Client: One glutamate, on a loop of my target, sits where both chains of my antibody meet it. The target is dihydrodipicolinate reductase from Roseibium sp., possibly just one domain.

Target sequence: MTRLAALLIPTLIAGSALAAETRLSGGEITALLPEITAKTYDTFQTFSEDGSTDYRASGRPSTGRWRVEDNRYCSTWNTGGTPIWTCYEVLRDGDTLIWVDPNGERTVNTIERK

Starting Fv: VH: EVQLVESGGGLVQPGGSLRLSCAASEFDFSLYLMSWVRQAPGKGLEWVSVITVLGRTYYADSVKGRFTISRDNSKNTLYLQMNSLRAEDTGVYYCARDKNGYFDYWGQGTLVTVSS VL: DIQMTQSPSSLSASVGDRVTITCQASQDVPLFINWYQQKPGKAPKLLIFDITTLHTGVPSRFSASGSGTDFTFTISSLQPEDIATYYCHQSDNFRYTFGQGTRLEIK

Computed backbone of the complex, before any changes:
Amino acid sequence: MTRLAALLIPTLIAGSALAAETRLSGGEITALLPEITAKTYDTFQTFSEDGSTDYRASGRPSTGRWRVEDNRYCSTWNTGGTPIWTCYEVLRDGDTLIWVDPNGERTVNTIERK
Amino acid sequence: EVQLVESGGGLVQPGGSLRLSCAASEFDFSLYLMSWVRQAPGKGLEWVSVITVLGRTYYADSVKGRFTISRDNSKNTLYLQMNSLRAEDTGVYYCARDKNGYFDYWGQGTLVTVSS
Amino acid sequence: DIQMTQSPSSLSASVGDRVTITCQASQDVPLFINWYQQKPGKAPKLLIFDITTLHTGVPSRFSASGSGTDFTFTISSLQPEDIATYYCHQSDNFRYTFGQGTRLEIK
Repeated sequence: MTRLAALLIPTLIAGSALAAETRLSGGEITALLPEITAKTYDTFQTFSEDGSTDYRASGRPSTGRWRVEDNRYCSTWNTGGTPIWTCYEVLRDGDTLIWVDPNGERTVNTIERK
Repeated sequence: EVQLVESGGGLVQPGGSLRLSCAASEFDFSLYLMSWVRQAPGKGLEWVSVITVLGRTYYADSVKGRFTISRDNSKNTLYLQMNSLRAEDTGVYYCARDKNGYFDYWGQGTLVTVSS
Repeated sequence: DIQMTQSPSSLSASVGDRVTITCQASQDVPLFINWYQQKPGKAPKLLIFDITTLHTGVPSRFSASGSGTDFTFTISSLQPEDIATYYCHQSDNFRYTFGQGTRLEIK
């Protein structure tokens, strides 16, 4: 009698891509960002309580401003003129921090304490 | 709507002390930076101090070492302890909700008079 | 510290006039200039923040623009209730400074 090998197919729960992700509140964003560095493959970013933010990509620095609005992280990089703000939902999963833009596009960062 | 109500102003002699309070309501006080701004009689506005969400404090040079800003989030109250008061500290003291660089709501102010 | 110099110090205009107030910073202010209105005996009120953005409930006759060191505040058609002192304000690194104010009167 041939034993049937049971293939365990991982079952994805419909409508749930990442069960461990938590959306941060405005208070959680405000308390977290000044304490961390956010990194991707070729970028890193730091946040100051005075509302400044420093970004480095491929060694080139930029300075912008950040705020919390309606439980979202908002930033502007167009200094010296009328600022243009972009606001993101912020998701966290352990050391992963994710910006979700108004179109639903995700930018994934790893965070480290400063 | 956001409400900010200052109290504790009055007449005090030079070298004296006062403690100002600002009662906040109709918003989540714990999520905002809070500032004190003062105005001498017939003069312009002067920023005095700010306290951040994390409790860090910053002061104008004119008051550093004499004034202490603090907050009690459980009471939705901002404080300014003013010590070693001088005549040039005379003015109306406003508390203001600070949105990282602009003051979107202001209290009515409380008058502090430092006079012999 | 960044000094903010307003011009003019006082201004008299008629109802319906276009009013312009300027604010000049002592060095580049790359990020934010705000404008406040203060009526006699009252607390200041935010009108405009982030150089150009009207605060909620502010009438559209108020506007502002500028960049670098030079910033302009405009009332397109002066109303009687616009009698006030107007302040510009810069915020950088918790070193907030205000202009000295512009007192606006109706002729």

Consultant: That is Glu49. Binder residues carry HC for heavy chain or LC for light chain, target residues have no prefix, and numbering is sequential along each chain. All structures and outcomes here are model predictions, untested by experiment.

Initially, Glu49 forms a hydrogen bond with HC Thr52 and a salt bridge with HC Arg56, while LC Leu31 and LC Phe32 rest against Arg65.

Client: I'm thinking about HC Lys99→Tyr. Is it worth it?

Consultant: Probably not; binding is predicted to fall sharply. HC Lys99, in CDR-H3, makes a salt bridge with Glu69 and a backbone hydrogen bond to Arg67. The mutant cannot be placed reliably on the target, so losing the charge pair is only a plausible cause. The starting design remains the parent sequence.

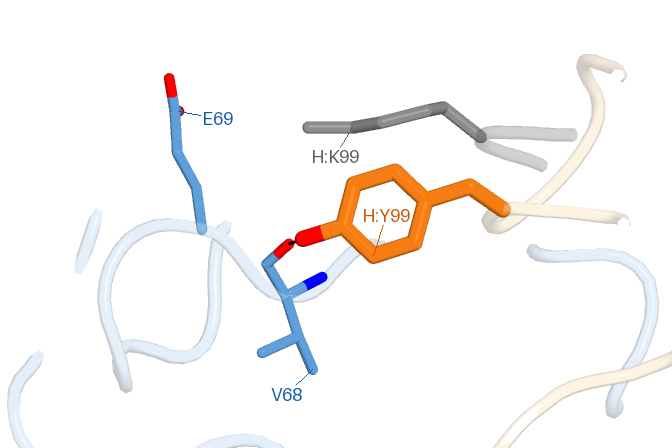
HC Lys99→Tyr, with the old side chain gray, the new one orange, and target Val68 and Glu69 blue. Only one of the repeated predictions is pictured each time, with dashes for its possible hydrogen bonds; the description keeps to bonds found in a majority of the models.

Client: Does HC Leu31→Asn/HC Leu33→His/LC Asn93→Gly outperform the parent sequence at binding?

Consultant: Yes, it is predicted to. Both CDR-H1 leucines only graze the target, whereas HC Asn31 packs against Gly27 and HC His33 hydrogen-bonds to the Glu49 backbone, taking over from HC Asn100. LC residue 93 just brushes Asp50 either way. Polar side chains may suit this exposed backbone, though no single mutation can take the credit. All three are carried forward.

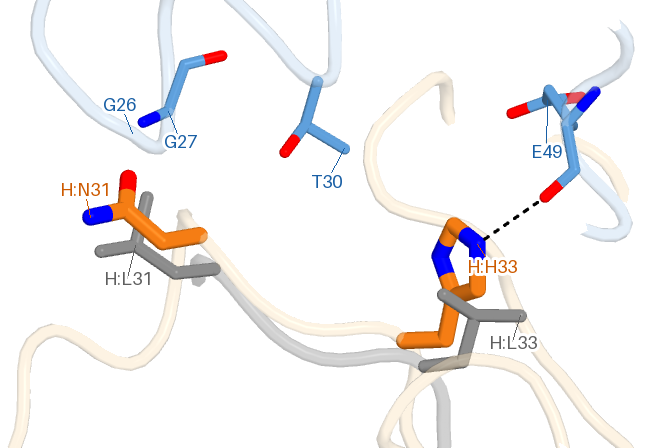
HC Leu31→Asn/HC Leu33→His with target Gly26, Gly27, Thr30 and Glu49.

Client: Is binding preserved in HC Gly101→Ser/LC Phe49→Tyr/LC Phe94→Trp?

Consultant: No, predicted binding is reduced. HC residue 101 loses its faint touch on Arg67, while LC framework residue 49 keeps its own. LC Trp94 covers Glu49 and Asp50 as the phenylalanine does. The bond to the Glu49 backbone passes from HC His33 back to HC Asn100. These shifts don't clearly explain the drop, and the parent sequence stays.

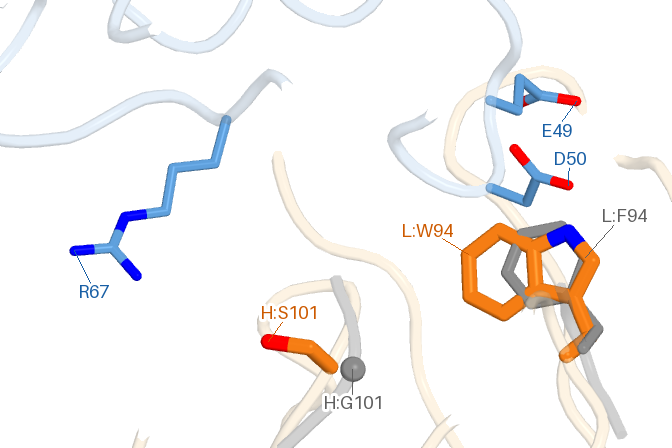
LC Phe94→Trp/HC Gly101→Ser with target Glu49, Asp50 and Arg67.

Client: Would HC Asn100→Gln be worth making?

Consultant: Probably, yes. A large gain in binding is predicted. In the parent sequence, this CDR-H3 asparagine lies against Arg67 and makes a backbone hydrogen bond to it; glutamine keeps only the packing. Its extra methylene may let the amide settle more comfortably, but the contacts don't explain so large a gain. The mutation is kept.

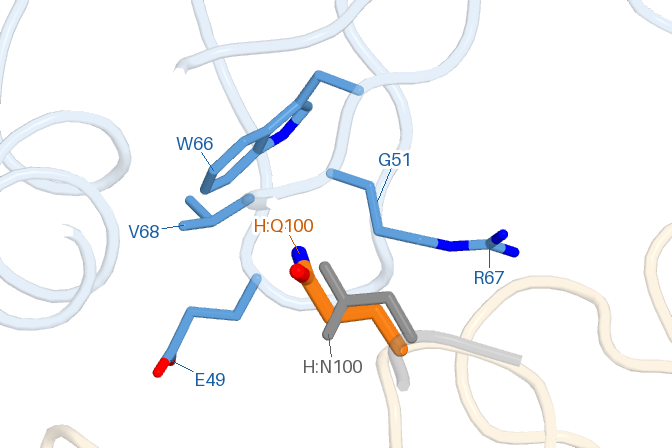
HC Asn100→Gln among target Glu49, Gly51, Trp66, Arg67 and Val68.

Client: Does LC Asn34→Asp/LC Asp50→Ser/LC Asp92→Arg bind better than the parent sequence?

Consultant: Yes, it is expected to. LC residue 34, in CDR-L1, goes from no stable contact to a salt bridge with Arg65. LC residue 50, in CDR-L2, trades its salt bridge with Arg67 for a hydrogen bond to Arg65 and packing against Trp85. LC Arg92 newly skims Asp50 and Thr63.

Elsewhere, HC Lys99 bonds to the Val68 backbone, HC Gln100 moves from Arg67 to Trp66, LC Pro30 meets Asn78, and LC Phe32 leaves Trp85. Giving Arg65 charged and polar partners plausibly helps, though the mutations aren't separated. All three join the parent sequence.

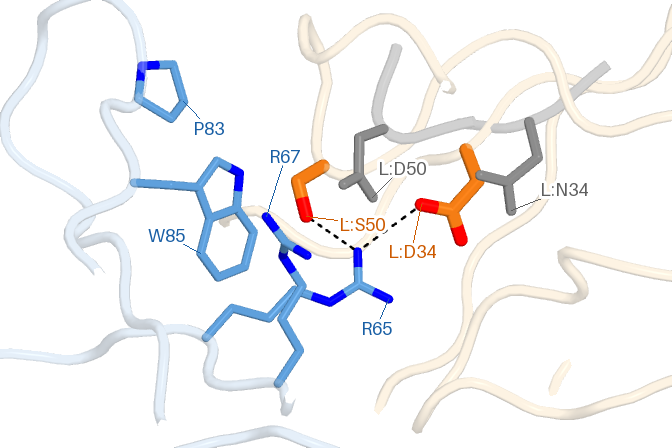
LC Asp50→Ser/LC Asn34→Asp with target Arg65, Arg67, Pro83 and Trp85.

Client: Does binding hold up in HC Leu54→Phe/LC Phe32→Trp/LC Ser50→Gly?

Consultant: No, it is predicted to be greatly reduced. In the parent sequence, HC Leu54 of CDR-H2 nestles against Ala31, Pro34, Glu35 and Glu49, and LC Phe32 covers Gly51, Ser52 and Arg65. Larger rings may crowd these spots, and glycine lacks the hydroxyl of LC Ser50, a partner of Arg65. With no trustworthy model of the complex, that remains inference. None is kept.

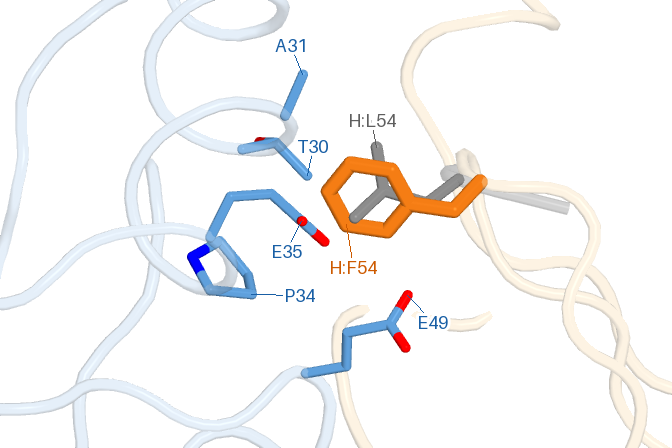
HC Leu54→Phe with target Thr30, Ala31, Pro34, Glu35 and Glu49.

Client: I'm considering HC Tyr102→Met/LC Phe49→Leu/LC Gly93→Asp. Worth it?

Consultant: Probably not; a steep fall in binding is predicted. HC Met102 retains the tyrosine's contact with Arg67, but LC residue 49 goes from packing against Arg67 and Trp85 to merely grazing Arg67. LC Asp93 keeps the backbone hydrogen bond to Asp50 but puts two negative charges together. The bonds from HC Lys99 to Val68 and LC Thr53 to Trp85 also vanish. Repulsion and thinner packing probably both contribute, and the parent sequence stands.

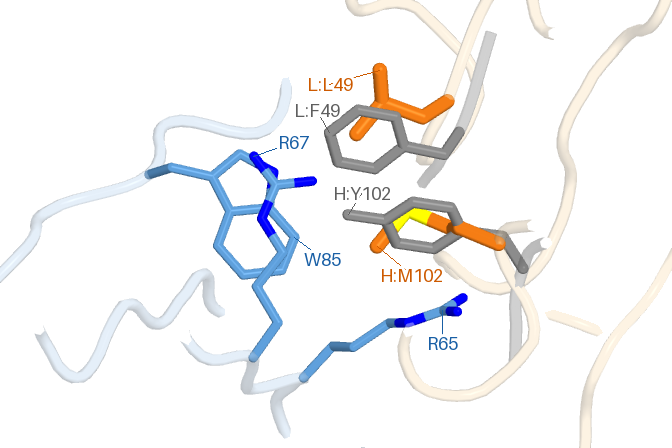
HC Tyr102→Met/LC Phe49→Leu with target Arg65, Arg67 and Trp85.

Client: Does HC Leu54→Glu/HC Arg56→Asn/HC Gly101→Leu outperform the parent sequence?

Consultant: No, it is predicted to underperform badly and is dropped. No dependable bound arrangement emerges. HC Arg56 normally pairs with both Glu35 and Glu49, so removing it while putting an acid at HC position 54 probably turns attraction into repulsion. Leucine may also be too bulky where HC Gly101 skims Arg65.

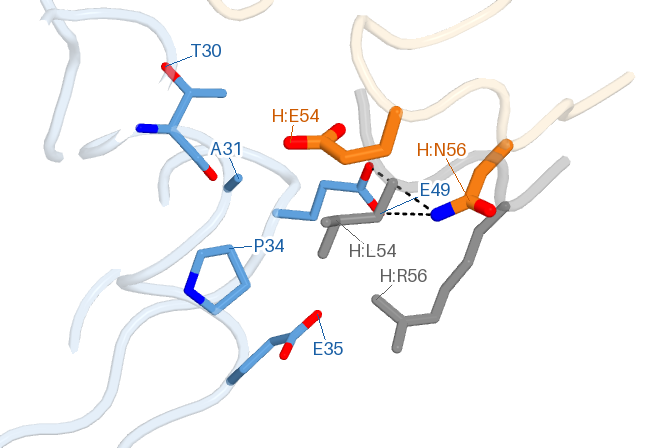
HC Leu54→Glu/HC Arg56→Asn with target Ala31, Pro34, Glu35 and Glu49.

Client: Is binding preserved with LC Pro30→Phe?

Consultant: No, computed binding is reduced. This CDR-L1 proline sits against Asn78, which phenylalanine hardly reaches, and LC Gly93 loses its backbone bond to Asp50. Proline's compact, rigid ring may hold the loop in a useful shape, and it stays.

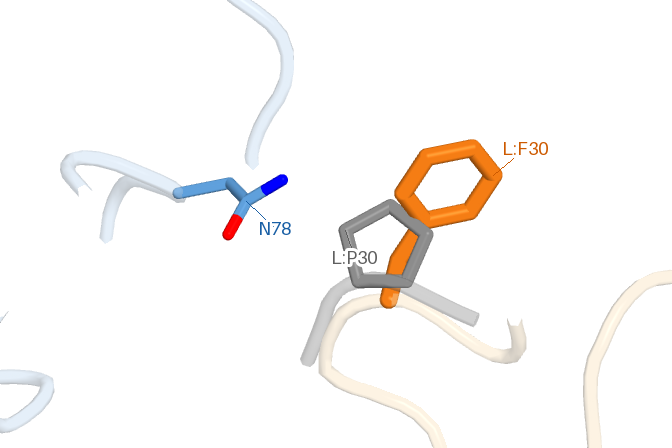
LC Pro30→Phe with target Asn78.

Client: What about HC His33→Pro/LC Pro30→Phe/LC Gly93→Asn? Is that worthwhile?

Consultant: Probably not; binding is predicted to drop a long way. Proline at HC position 33 cannot donate histidine's hydrogen bond to the Glu49 backbone and makes no lasting contact. LC residue 30 shifts from Asn78 to Thr63, while LC Asn93 retains the backbone bond to Asp50. The phenylalanine is unfavorable alone, and the missing histidine bond may add to the cost. The parent sequence is unchanged.

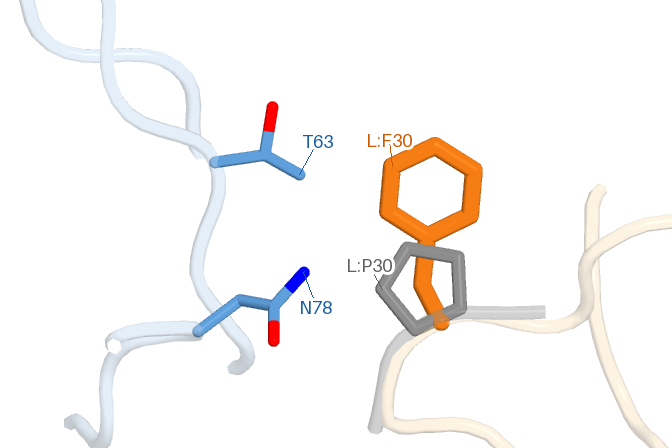
LC Pro30→Phe with target Thr63 and Asn78.

Client: Does LC Phe32→Tyr/LC Ser50→Thr/LC Phe94→Leu beat the parent sequence at binding?

Consultant: No, it underperforms in the predictions and isn't kept. LC Tyr32 holds Ser52 and Arg65 but loses Gly51. LC Thr50 keeps Trp85 and adds Pro83 but gives up the hydrogen bond to Arg65. LC Leu94 still covers Glu49 and Asp50. LC Asp34 also loses its salt bridge, and LC Phe49 leaves Trp85. The network around Arg65 seems sensitive even to conservative changes.

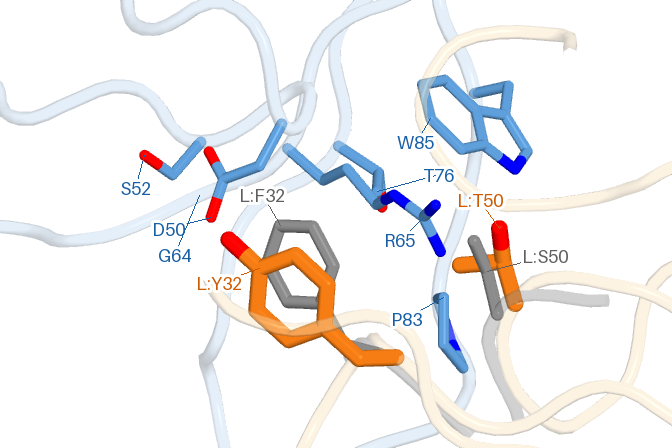
LC Phe32→Tyr/LC Ser50→Thr with target Ser52, Arg65, Pro83 and Trp85.

Client: Is binding retained in HC Tyr102→Trp/LC Phe32→Leu/LC Phe94→Asp?

Consultant: No, it is expected to be far weaker. The parent sequence's three rings lie against Arg67, the Arg65 patch and the Glu49–Asp50 loop, respectively. The mutant's placement is too uncertain to read new contacts, but an aspartate facing two target acids is a likely liability. All three original rings stay.

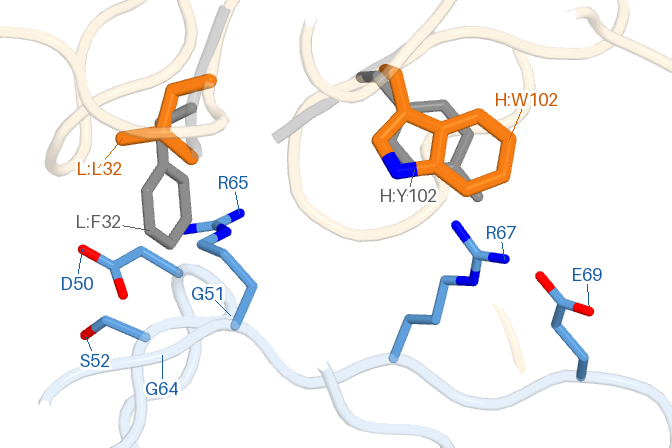
LC Phe32→Leu/HC Tyr102→Trp with target Gly51, Ser52, Arg65, Arg67 and Glu69.

Client: Is LC Leu31→Tyr/LC Phe32→Gly/LC Thr52→Ser worth a try?

Consultant: Probably not; a large loss of binding is predicted. LC Leu31 fits among Gly64, Arg65, Thr76, Trp77, Asn78 and Pro83, with a backbone hydrogen bond to Arg65. Tyrosine keeps only the Arg65 packing. LC Gly32 loses the ring's contacts, and LC Ser52 loses a light touch on Thr82 and Pro83. The LC Asp34 salt bridge goes too, as does packing at Asn78 and Trp85. CDR-L1 appears to depend on a close fit, and these mutations are left behind.

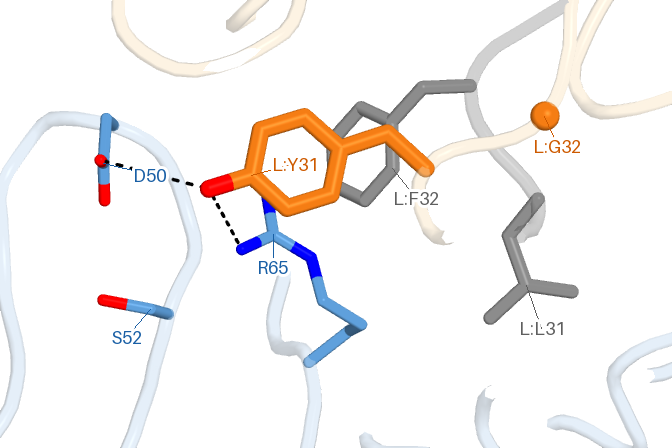
LC Leu31→Tyr/LC Phe32→Gly, the old binder overlaid on the new pose, with target Asp50, Ser52 and Arg65.

Client: Does HC Asn31→Gln/HC Val53→His/HC Lys99→Tyr outperform the parent sequence?

Consultant: No, its modelled binding is much poorer. HC Gln31 only brushes Gly27 and Thr30, where asparagine packs against Gly27. HC His53 keeps Thr30 but loses Ala31, and neighboring HC Leu54 comes away from Ala31, Glu35 and Glu49. HC Tyr99 still bonds to the Val68 backbone and adds packing against Arg67, but lacks the Glu69 salt bridge.

New links from HC Tyr102 to Arg67 and LC Arg92 to Asp54 apparently don't compensate. The result fits the poor showing of HC Lys99→Tyr alone, and the parent sequence stays.

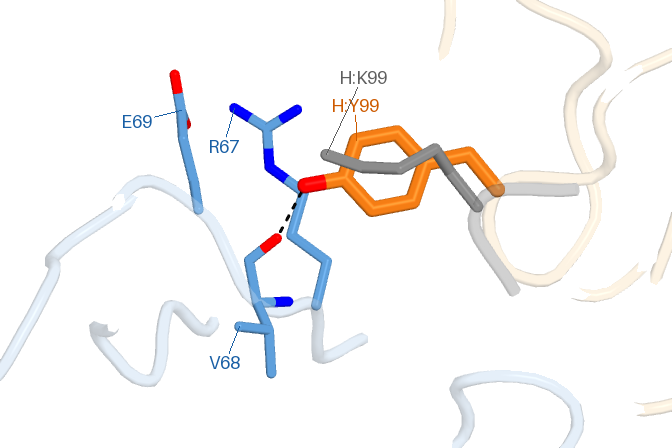
HC Lys99→Tyr with target Arg67, Val68 and Glu69.

Client: Is binding preserved in LC Leu31→Ala/LC Phe32→Leu/LC Ser50→Pro?

Consultant: No, it is predicted to be much reduced. LC Ala31 reaches only Pro83, LC Leu32 keeps only Arg65, and LC Pro50 retains Trp85 without the hydrogen bond to Arg65. LC Pro30 leaves Asn78. In CDR-H3, HC Gln100 takes over the Val68 bond from HC Lys99, and HC Tyr102 swaps Arg67 packing for a bond to Glu69. A looser fit around Arg65 is the likely problem, and none is adopted.

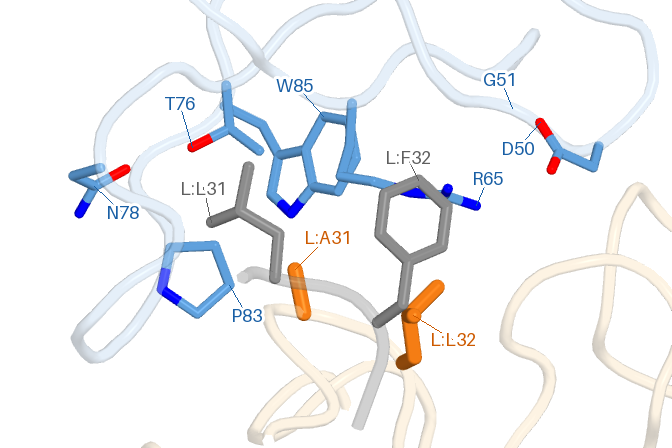
LC Leu31→Ala/LC Phe32→Leu with target Gly51, Arg65, Thr76, Asn78 and Pro83.

Client: Which design comes out best overall?

Consultant: The one combining HC Leu31→Asn/HC Leu33→His/HC Asn100→Gln with LC Asn34→Asp/LC Asp50→Ser/LC Asp92→Arg/LC Asn93→Gly. It is predicted to bind far better than the start, with a confidently modelled interface.

Final Fv: VH: EVQLVESGGGLVQPGGSLRLSCAASEFDFSNYHMSWVRQAPGKGLEWVSVITVLGRTYYADSVKGRFTISRDNSKNTLYLQMNSLRAEDTGVYYCARDKQGYFDYWGQGTLVTVSS VL: DIQMTQSPSSLSASVGDRVTITCQASQDVPLFIDWYQQKPGKAPKLLIFSITTLHTGVPSRFSASGSGTDFTFTISSLQPEDIATYYCHQSRGFRYTFGQGTRLEIK

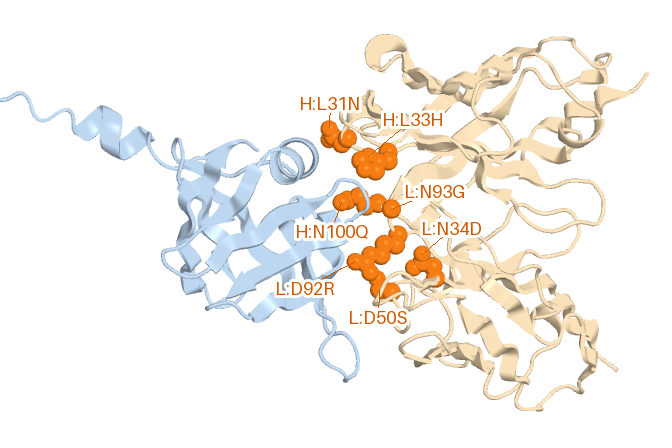
The final complex, with the target pale blue, the binder pale orange, and side chains that differ from the start as orange spheres.

Client: So what does this target want from a binder?

Consultant: The predictions favor matched charges: HC Arg56 facing Glu35 and Glu49, HC Lys99 facing Glu69, and LC Asp34 facing Arg65. Around Arg65 they favor small hydrogen-bonding side chains, LC Ser50 and LC Ser91, with close hydrophobic packing from LC Leu31 and LC Phe32. HC His33 supplies a bond to the Glu49 backbone, aliphatic HC Val53 and HC Leu54 cover the helical patch, and LC Phe49 lays a ring against Arg67 and Trp85.

Single mutations support glutamine over asparagine at HC position 100, lysine over tyrosine at HC position 99, and proline over phenylalanine at LC position 30. The other preferences are inferred from contacts and grouped mutations. On that basis, the predictions argue against acids near Glu35, Glu49 or Asp50, bulky rings against the helical patch, and resizing the side chains that enclose Arg65.